Mutating a nanobody against a helix-turn-helix regulator

A tryptophan, the only one in the target, sits in a loop at the binding site, with a lysine and two glutamates on the neighbouring helices. The target is a helix-turn-helix transcriptional regulator from Alphaproteobacteria, possibly just one domain of it, and the binder is a 126-residue nanobody. Nothing here was measured: the structures are computed, and every statement about binding is inferred from them.

Target sequence: MELTQELCKAARGLKQWSVKELAEASGLSVDTLRSFESGRTKRLSVGNQNAAVTAFEAAGIEFIPENGGGAGVRFSERGVDGQ

Starting nanobody: EVQLLESGGGLVQAGDSLRLSCAASGRTSRLNGMGWFRQAPGKEREFVAAILLYKGKTYYADSVKGRFTISRDNAKNTVYLQMNSLKPEDTAIYYCAAMLLAIANGKIVKVYPKYWGQGTQVTVSS

Residues are numbered sequentially along each chain, without an antibody numbering scheme. At the start, the nanobody's CDR1 meets the target around Trp17, with Ser29 bonding to target Lys15 and Arg30 reaching target Gln16, Trp17 and Glu21. CDR2 lies along the target from Glu57 to Gly60, and CDR3 faces target Trp17, Glu21 and Glu24. All mutations are in the nanobody, and each trial is compared with the parent sequence, meaning the best design so far.

Trial 1. A102L is predicted to be advantageous. In CDR3, Ala102 only grazes target Glu24 and Ala25, whereas leucine rests against target Ser26 and Gly27, where a helix ends. These small residues leave the backbone exposed, and the longer nonpolar side chain probably helps by covering it. The variant becomes the parent sequence.

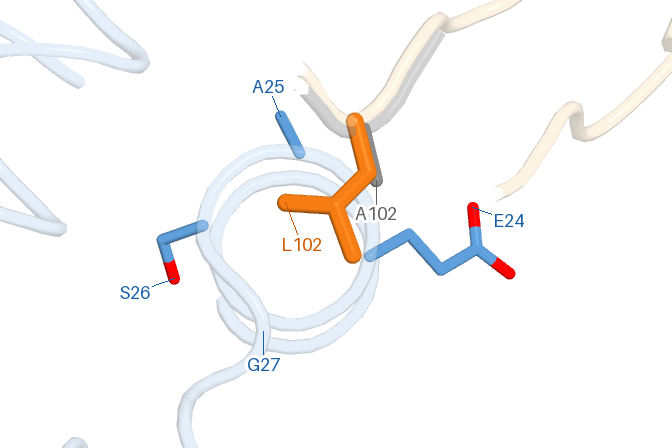
A102L near target Glu24, Ala25, Ser26 and Gly27, with the old side chain gray, the new one orange and target residues blue. Each close-up shows one of several predicted models, with close polar atoms joined by dashes; the text goes by what most predictions agree on, which may be fewer bonds.

Trial 2. With L31F/Y54S, the modelled interaction gets much weaker, and the nanobody cannot be placed reliably. In the parent, Leu31 of CDR1 hardly reaches target Lys15, while Tyr54 of CDR2 hydrogen-bonds to that lysine and covers target Ala59, Gly60, Val80 and Asp81. Serine is too short to span this surface, though the added bulk at 31 may also contribute.

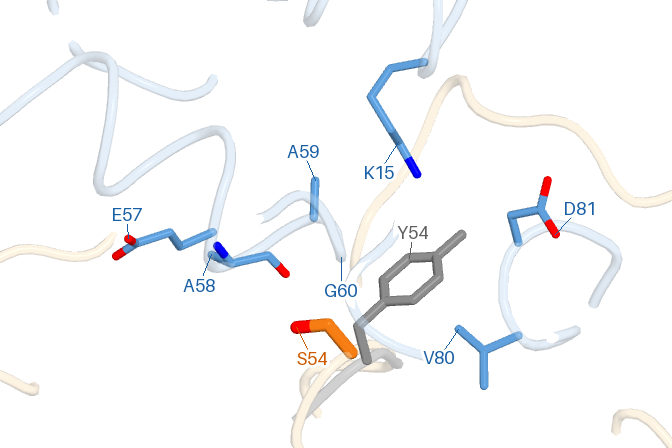
Y54S, overlaid on the parent's pose, near target Lys15, Glu57 to Gly60, Val80 and Asp81.

Trial 3. L100F is expected to hurt badly. In CDR3, phenylalanine touches the same target residues as leucine, Trp17 and Glu21, but nanobody Arg30 stops lying against target Gln16. Since Arg30 also uses Trp17 and Glu21, the rigid ring may crowd it in a space they share.

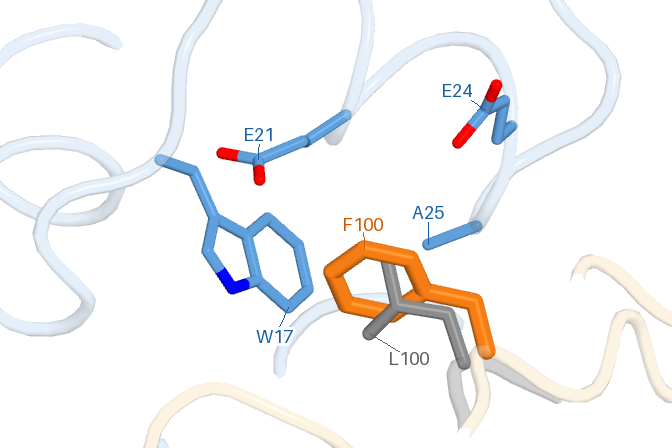
L100F near target Trp17, Glu21, Glu24 and Ala25.

Trial 4. The S29N/R30F variant is predicted to bind more weakly. Asn29 keeps the backbone hydrogen bond to target Lys15 and adds a bond to Gln16 and contact with Asp81. Phe30 retains only the backbone bond to target Trp17, giving up arginine's salt bridge to Glu21 and its hold on Gln16. A ring offers neither the charge nor the hydrogen-bond donors of arginine, a loss that likely outweighs the gains at 29.

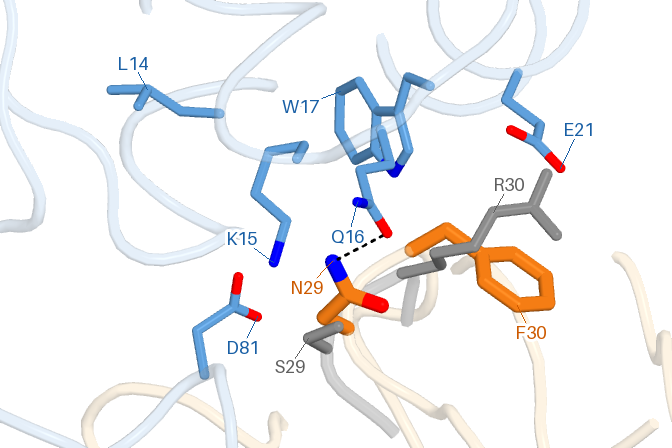
S29N/R30F near target Leu14 to Trp17, Glu21 and Asp81.

Trial 5. L52S/L100F is predicted to be severely damaging. Ser52 in CDR2 loses leucine's light touch on target Ala58, which nanobody Tyr54 now contacts. Phe100 again meets target Trp17 and Glu21, and Arg30 again loses its packing with target Gln16. Because L100F alone already carries a large penalty, little can be concluded about L52S.

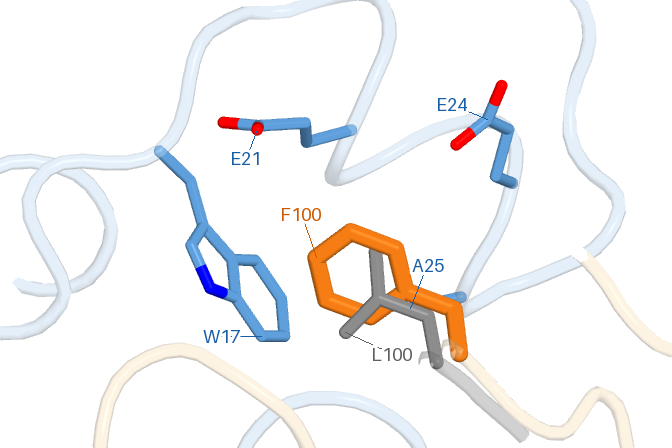
L100F, in the L52S/L100F variant, near target Trp17, Glu21, Glu24 and Ala25.

Trial 6. S29G/Y54F/Y112P makes the modelled interaction far weaker. Gly29 preserves the backbone bond to target Lys15. Phe54 stays over target Ala59 and Gly60 but, lacking a hydroxyl, drops the bond to Lys15, and it also leaves Val80 and Asp81. In CDR3, Pro112 loses tyrosine's contact with target Glu24 and may reshape the loop. The cost cannot be divided among these mutations.

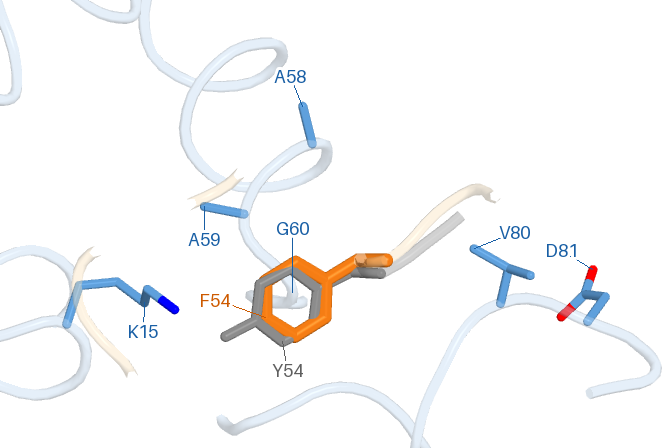
Y54F, in the S29G/Y54F/Y112P variant, near target Lys15, Ala58 to Gly60, Val80 and Asp81.

Trial 7. Y112E is expected to hurt greatly, leaving no dependable binding arrangement. The parent's Tyr112 lies against target Glu24, which also forms a salt bridge with nanobody Lys114. Glutamate removes the ring and would put a negative charge beside another, so both lost packing and repulsion are plausible causes.

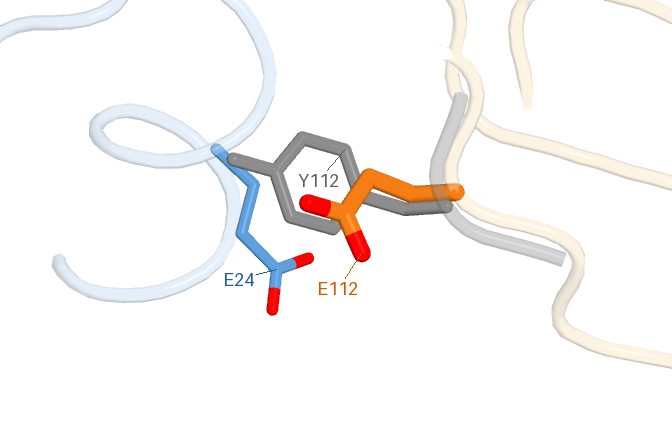
Y112E near target Glu24.

Trial 8. S29Q is predicted to be tolerated, with essentially no change. Glutamine makes the same backbone hydrogen bond to target Lys15 as serine, and its longer polar side chain finds no steady partner. The parent sequence keeps Ser29.

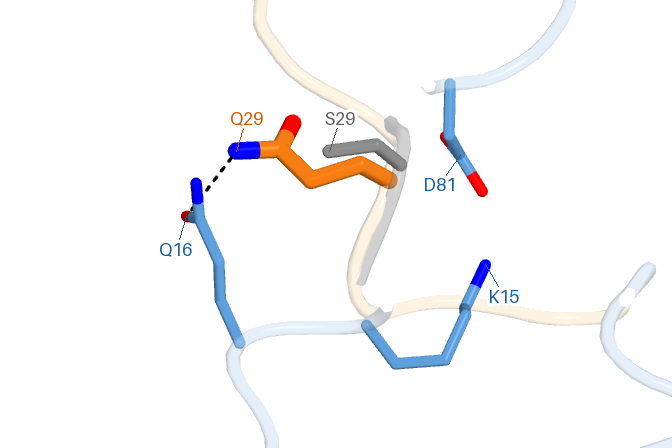
S29Q near target Lys15, Gln16 and Asp81.

Trial 9. R27N/K55N/Y112F is expected to help. Phe112 keeps the contact with target Glu24, suggesting that the tyrosine hydroxyl is dispensable. The other sites are peripheral: position 27 in CDR1 brushes target Gln16 before and after, and position 55 in CDR2 trades a faint contact with target Glu57 for one with Asp81. Nanobody Tyr54 shifts onto target Glu57 and Ala58, releasing Val80 and its bond to Lys15. That shift may matter, but no single mutation can be credited. All three enter the parent sequence.

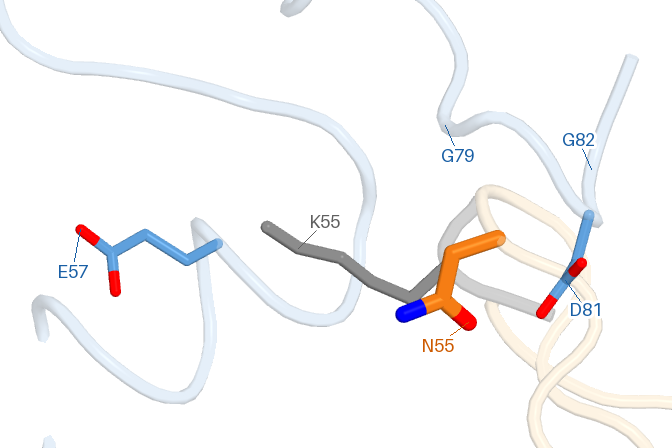
K55N, in the R27N/K55N/Y112F variant, near target Glu57, Gly79, Asp81 and Gly82.

Trial 10. With S29F/L100I, the nanobody is predicted to bind more tightly. Phe29 keeps the backbone bond to target Lys15 and nestles among Leu14, Lys15, Gln16 and Phe75, reaching nonpolar surface that serine leaves unused. Ile100 moves off target Trp17, stays with Glu21 and gains Glu24 and Ala25. Either change could improve the fit, and both are carried forward.

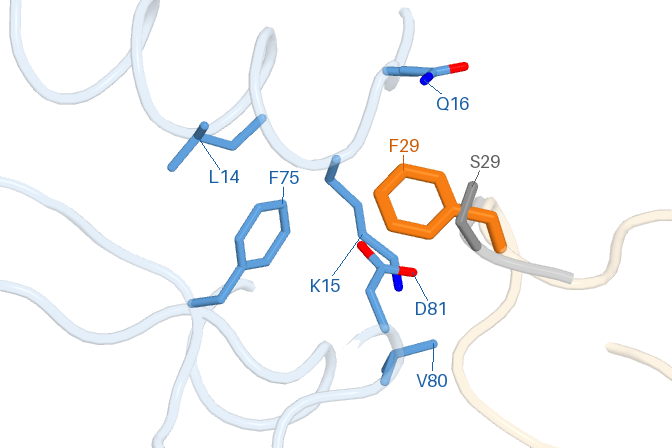
S29F, in the S29F/L100I variant, near target Leu14 to Gln16, Phe75, Val80 and Asp81.

Trial 11. F29S/R30S is predicted to be highly damaging, and the complex no longer has a trustworthy pose. The mutations remove both the ring beside target Leu14 and Phe75 and the arginine that engages target Gln16 and Glu21. Earlier parents dock with Ser29 while Arg30 is present, so shortening both side chains probably leaves CDR1 too little to hold on with.

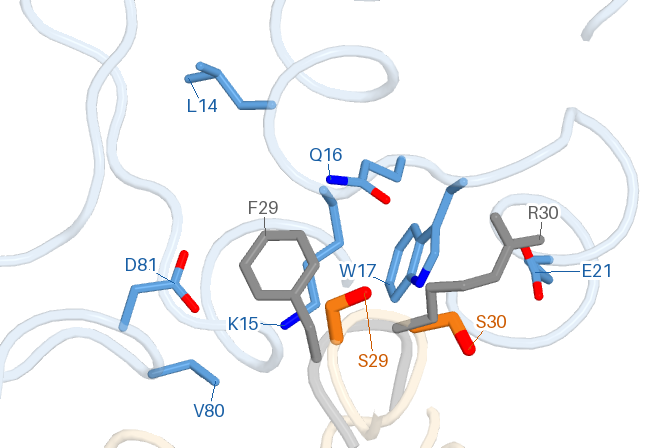
F29S/R30S, overlaid on the parent's pose, near target Leu14 to Trp17, Glu21, Val80 and Asp81.

Trial 12. Under F29Y/L52R/K114R, the modelled interaction weakens sharply, with the nanobody's position left uncertain. Tyr29 adds a hydroxyl near target Leu14 and Phe75, Arg52 puts a charge where leucine meets target Ala58, and Arg114 changes the shape of the group paired with target Glu24. Arginine beside the nonpolar alanine is a reasonable suspect, but there are no reliable contacts to test the idea.

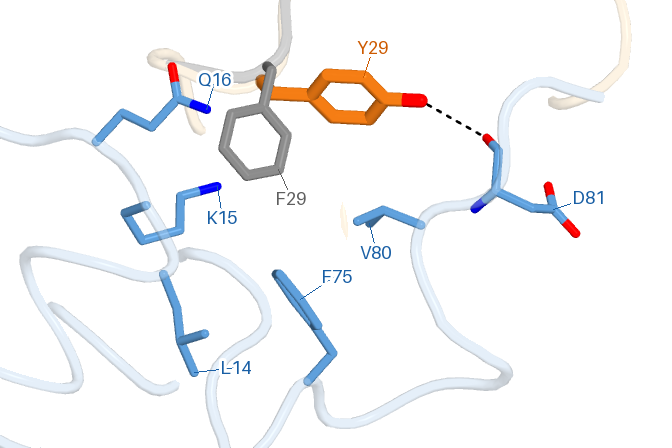
F29Y, in the F29Y/L52R/K114R variant, near target Leu14 to Gln16, Phe75, Val80 and Asp81.

Trial 13. I100Y/F112I is predicted to bind much more weakly. Tyr100 keeps target Glu24 and Ala25 but exchanges Glu21 for Trp17. Ile112 still touches target Glu24, while nanobody Leu102 comes away from target Gly27. Together with L100F, this suggests that a ring fits poorly at 100, although losing the ring at 112 may add to the penalty.

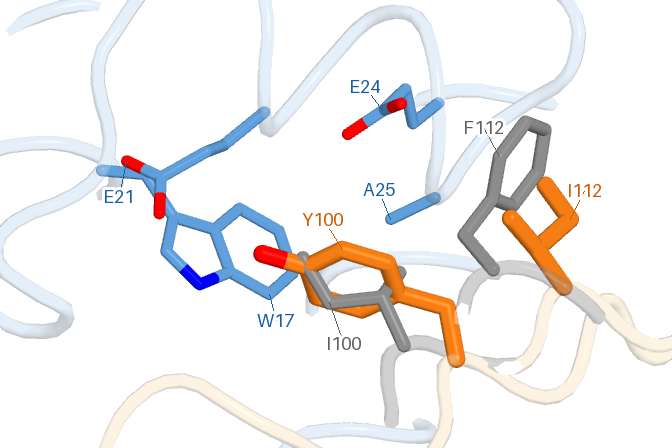
I100Y/F112I near target Trp17, Glu21, Glu24 and Ala25.

Trial 14. L31W is expected to hurt. Tryptophan only skims target Lys15 and Trp17, little more than leucine does. Nanobody Asn27 gains a hydrogen bond to target Gln16, but Phe29 loses its packing with target Leu14 and Lys15, and Leu52 leaves target Ala58. The bulky ring seems to act indirectly, unsettling residues that do form the interface.

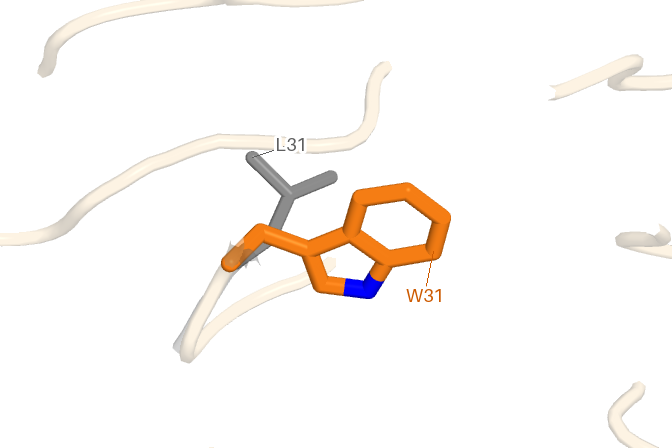
L31W, with no target residue close enough to be drawn.

Trial 15. N32D/L52F is predicted to be very damaging and yields no convincing placement on the target. In the parent, Asn32 of CDR1 and Leu52 sit against target Ala59 and Ala58, respectively. Aspartate would bring an unpaired charge to this nonpolar patch, and phenylalanine may be too large for leucine's place. Either could be responsible.

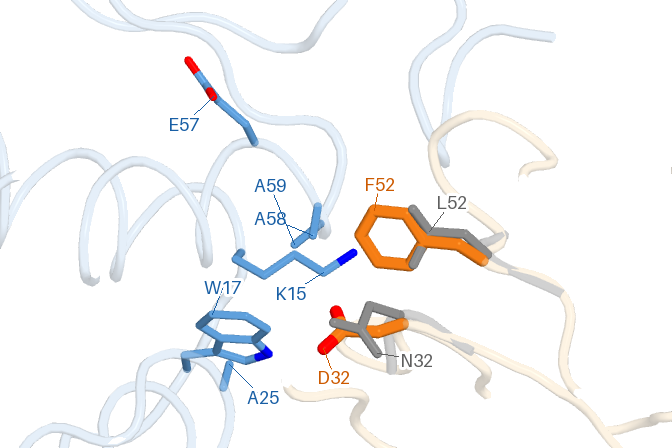
N32D/L52F, overlaid on the parent's pose, near target Lys15, Trp17, Ala25 and Glu57 to Ala59.

Trial 16. Y54L/I100T weakens the modelled interaction considerably. The parent's Tyr54 hydrogen-bonds to the backbone of target Glu57 and covers Glu57 through Gly60, whereas leucine reaches only Ala58 and Gly60. Thr100 keeps target Ala25 but loses Glu21 and Glu24. Nanobody Leu52 and Leu102 also slip off target Ala58 and Ala25, respectively. The smaller side chains appear to loosen CDR2 and CDR3 together.

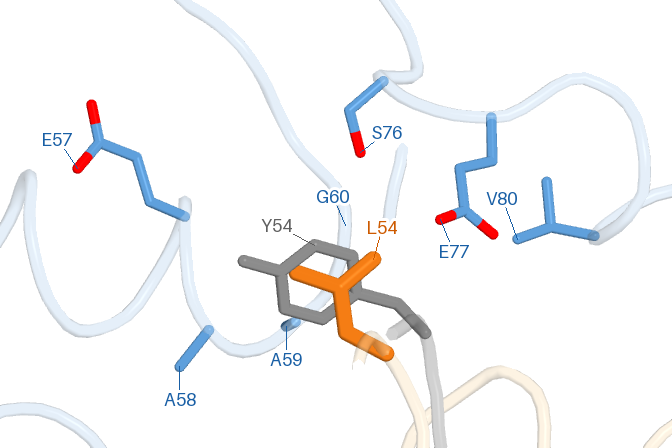
Y54L, in the Y54L/I100T variant, near target Glu57 to Gly60, Ser76, Glu77 and Val80.

Trial 17. For R30S/Y54F, weaker binding is predicted. Ser30 keeps just the backbone bond to target Trp17, losing Gln16 and the salt bridge to Glu21. Phe54 cannot bond to the backbone of target Glu57 and slides toward Ser76 and Arg78 while staying over Ala59 and Gly60. Nanobody Asn32 and Leu52 lose their alanine partners as well. Both mutations remove polar anchors, so the cost may be shared.

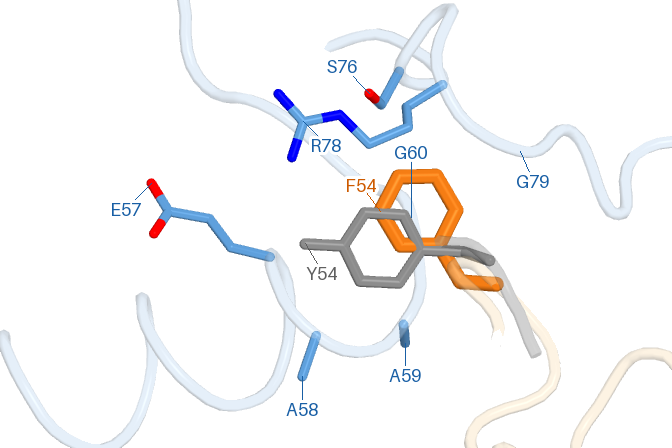
Y54F, in the R30S/Y54F variant, near target Glu57 to Gly60, Ser76, Arg78 and Gly79.

Trial 18. F29R/L101F/I103V is predicted to be damaging. Arg29 reaches the same target residues as phenylalanine but brings a positive charge near Lys15. In CDR3, Phe101 remains marginal at target Ala25, and Val103 loses isoleucine's faint contacts with target Ala25, Thr54 and Ala58. Nanobody Asn27 gains a bond to target Gln16, and Ile100 gains contact with Trp17. However, Arg30 loses its bond to the Gln16 backbone, Leu52 leaves Ala58 and Leu102 leaves Gly27. These scattered changes point to no single cause.

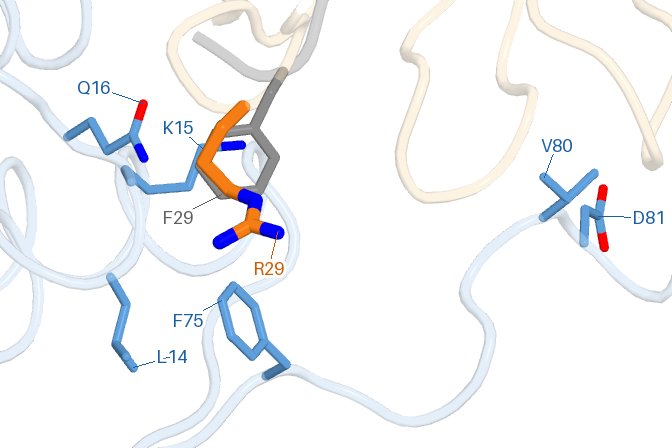
F29R, in the F29R/L101F/I103V variant, near target Leu14 to Gln16, Phe75, Val80 and Asp81.

The best design overall is the parent sequence from trial 10, carrying R27N/S29F/K55N/L100I/A102L/Y112F. It is predicted to bind far more tightly than the starting nanobody, and its interface is modelled with confidence.

Final nanobody: EVQLLESGGGLVQAGDSLRLSCAASGNTFRLNGMGWFRQAPGKEREFVAAILLYNGKTYYADSVKGRFTISRDNAKNTVYLQMNSLKPEDTAIYYCAAMILLIANGKIVKVFPKYWGQGTQVTVSS

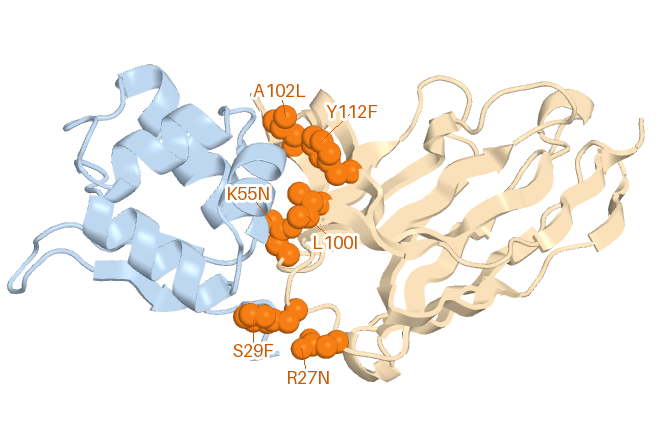
The whole final complex, with the target pale blue, the nanobody pale orange and side chains that differ from the start shown as orange spheres.

For this target, the predictions favor a CDR1 with arginine at 30, pairing with target Glu21 and bonding to the Gln16 backbone, and phenylalanine at 29, next to target Leu14 and Phe75. Along target Glu57 to Gly60, they favor tyrosine at 54, which offers both a broad ring and a hydroxyl, supported by uncharged Asn32 and Leu52. In CDR3, they favor a medium-sized aliphatic residue at 100, leucine at 102 over target Ser26 and Gly27, and an aromatic ring at 112 beside target Glu24, with Lys114 supplying the salt bridge. Of the favored substitutions, only A102L is tested alone, and the preferences at 29, 30, 32, 52, 54 and 114 rest largely on combined mutations.

The clearest things to avoid, each a predicted loss in isolation, are phenylalanine at 100, glutamate at 112 and tryptophan at 31. Every variant that replaces Arg30 or Tyr54 also fares worse. Overall, the models favor keeping these polar anchors and covering nearby target surface with nonpolar side chains that do not crowd their neighbours.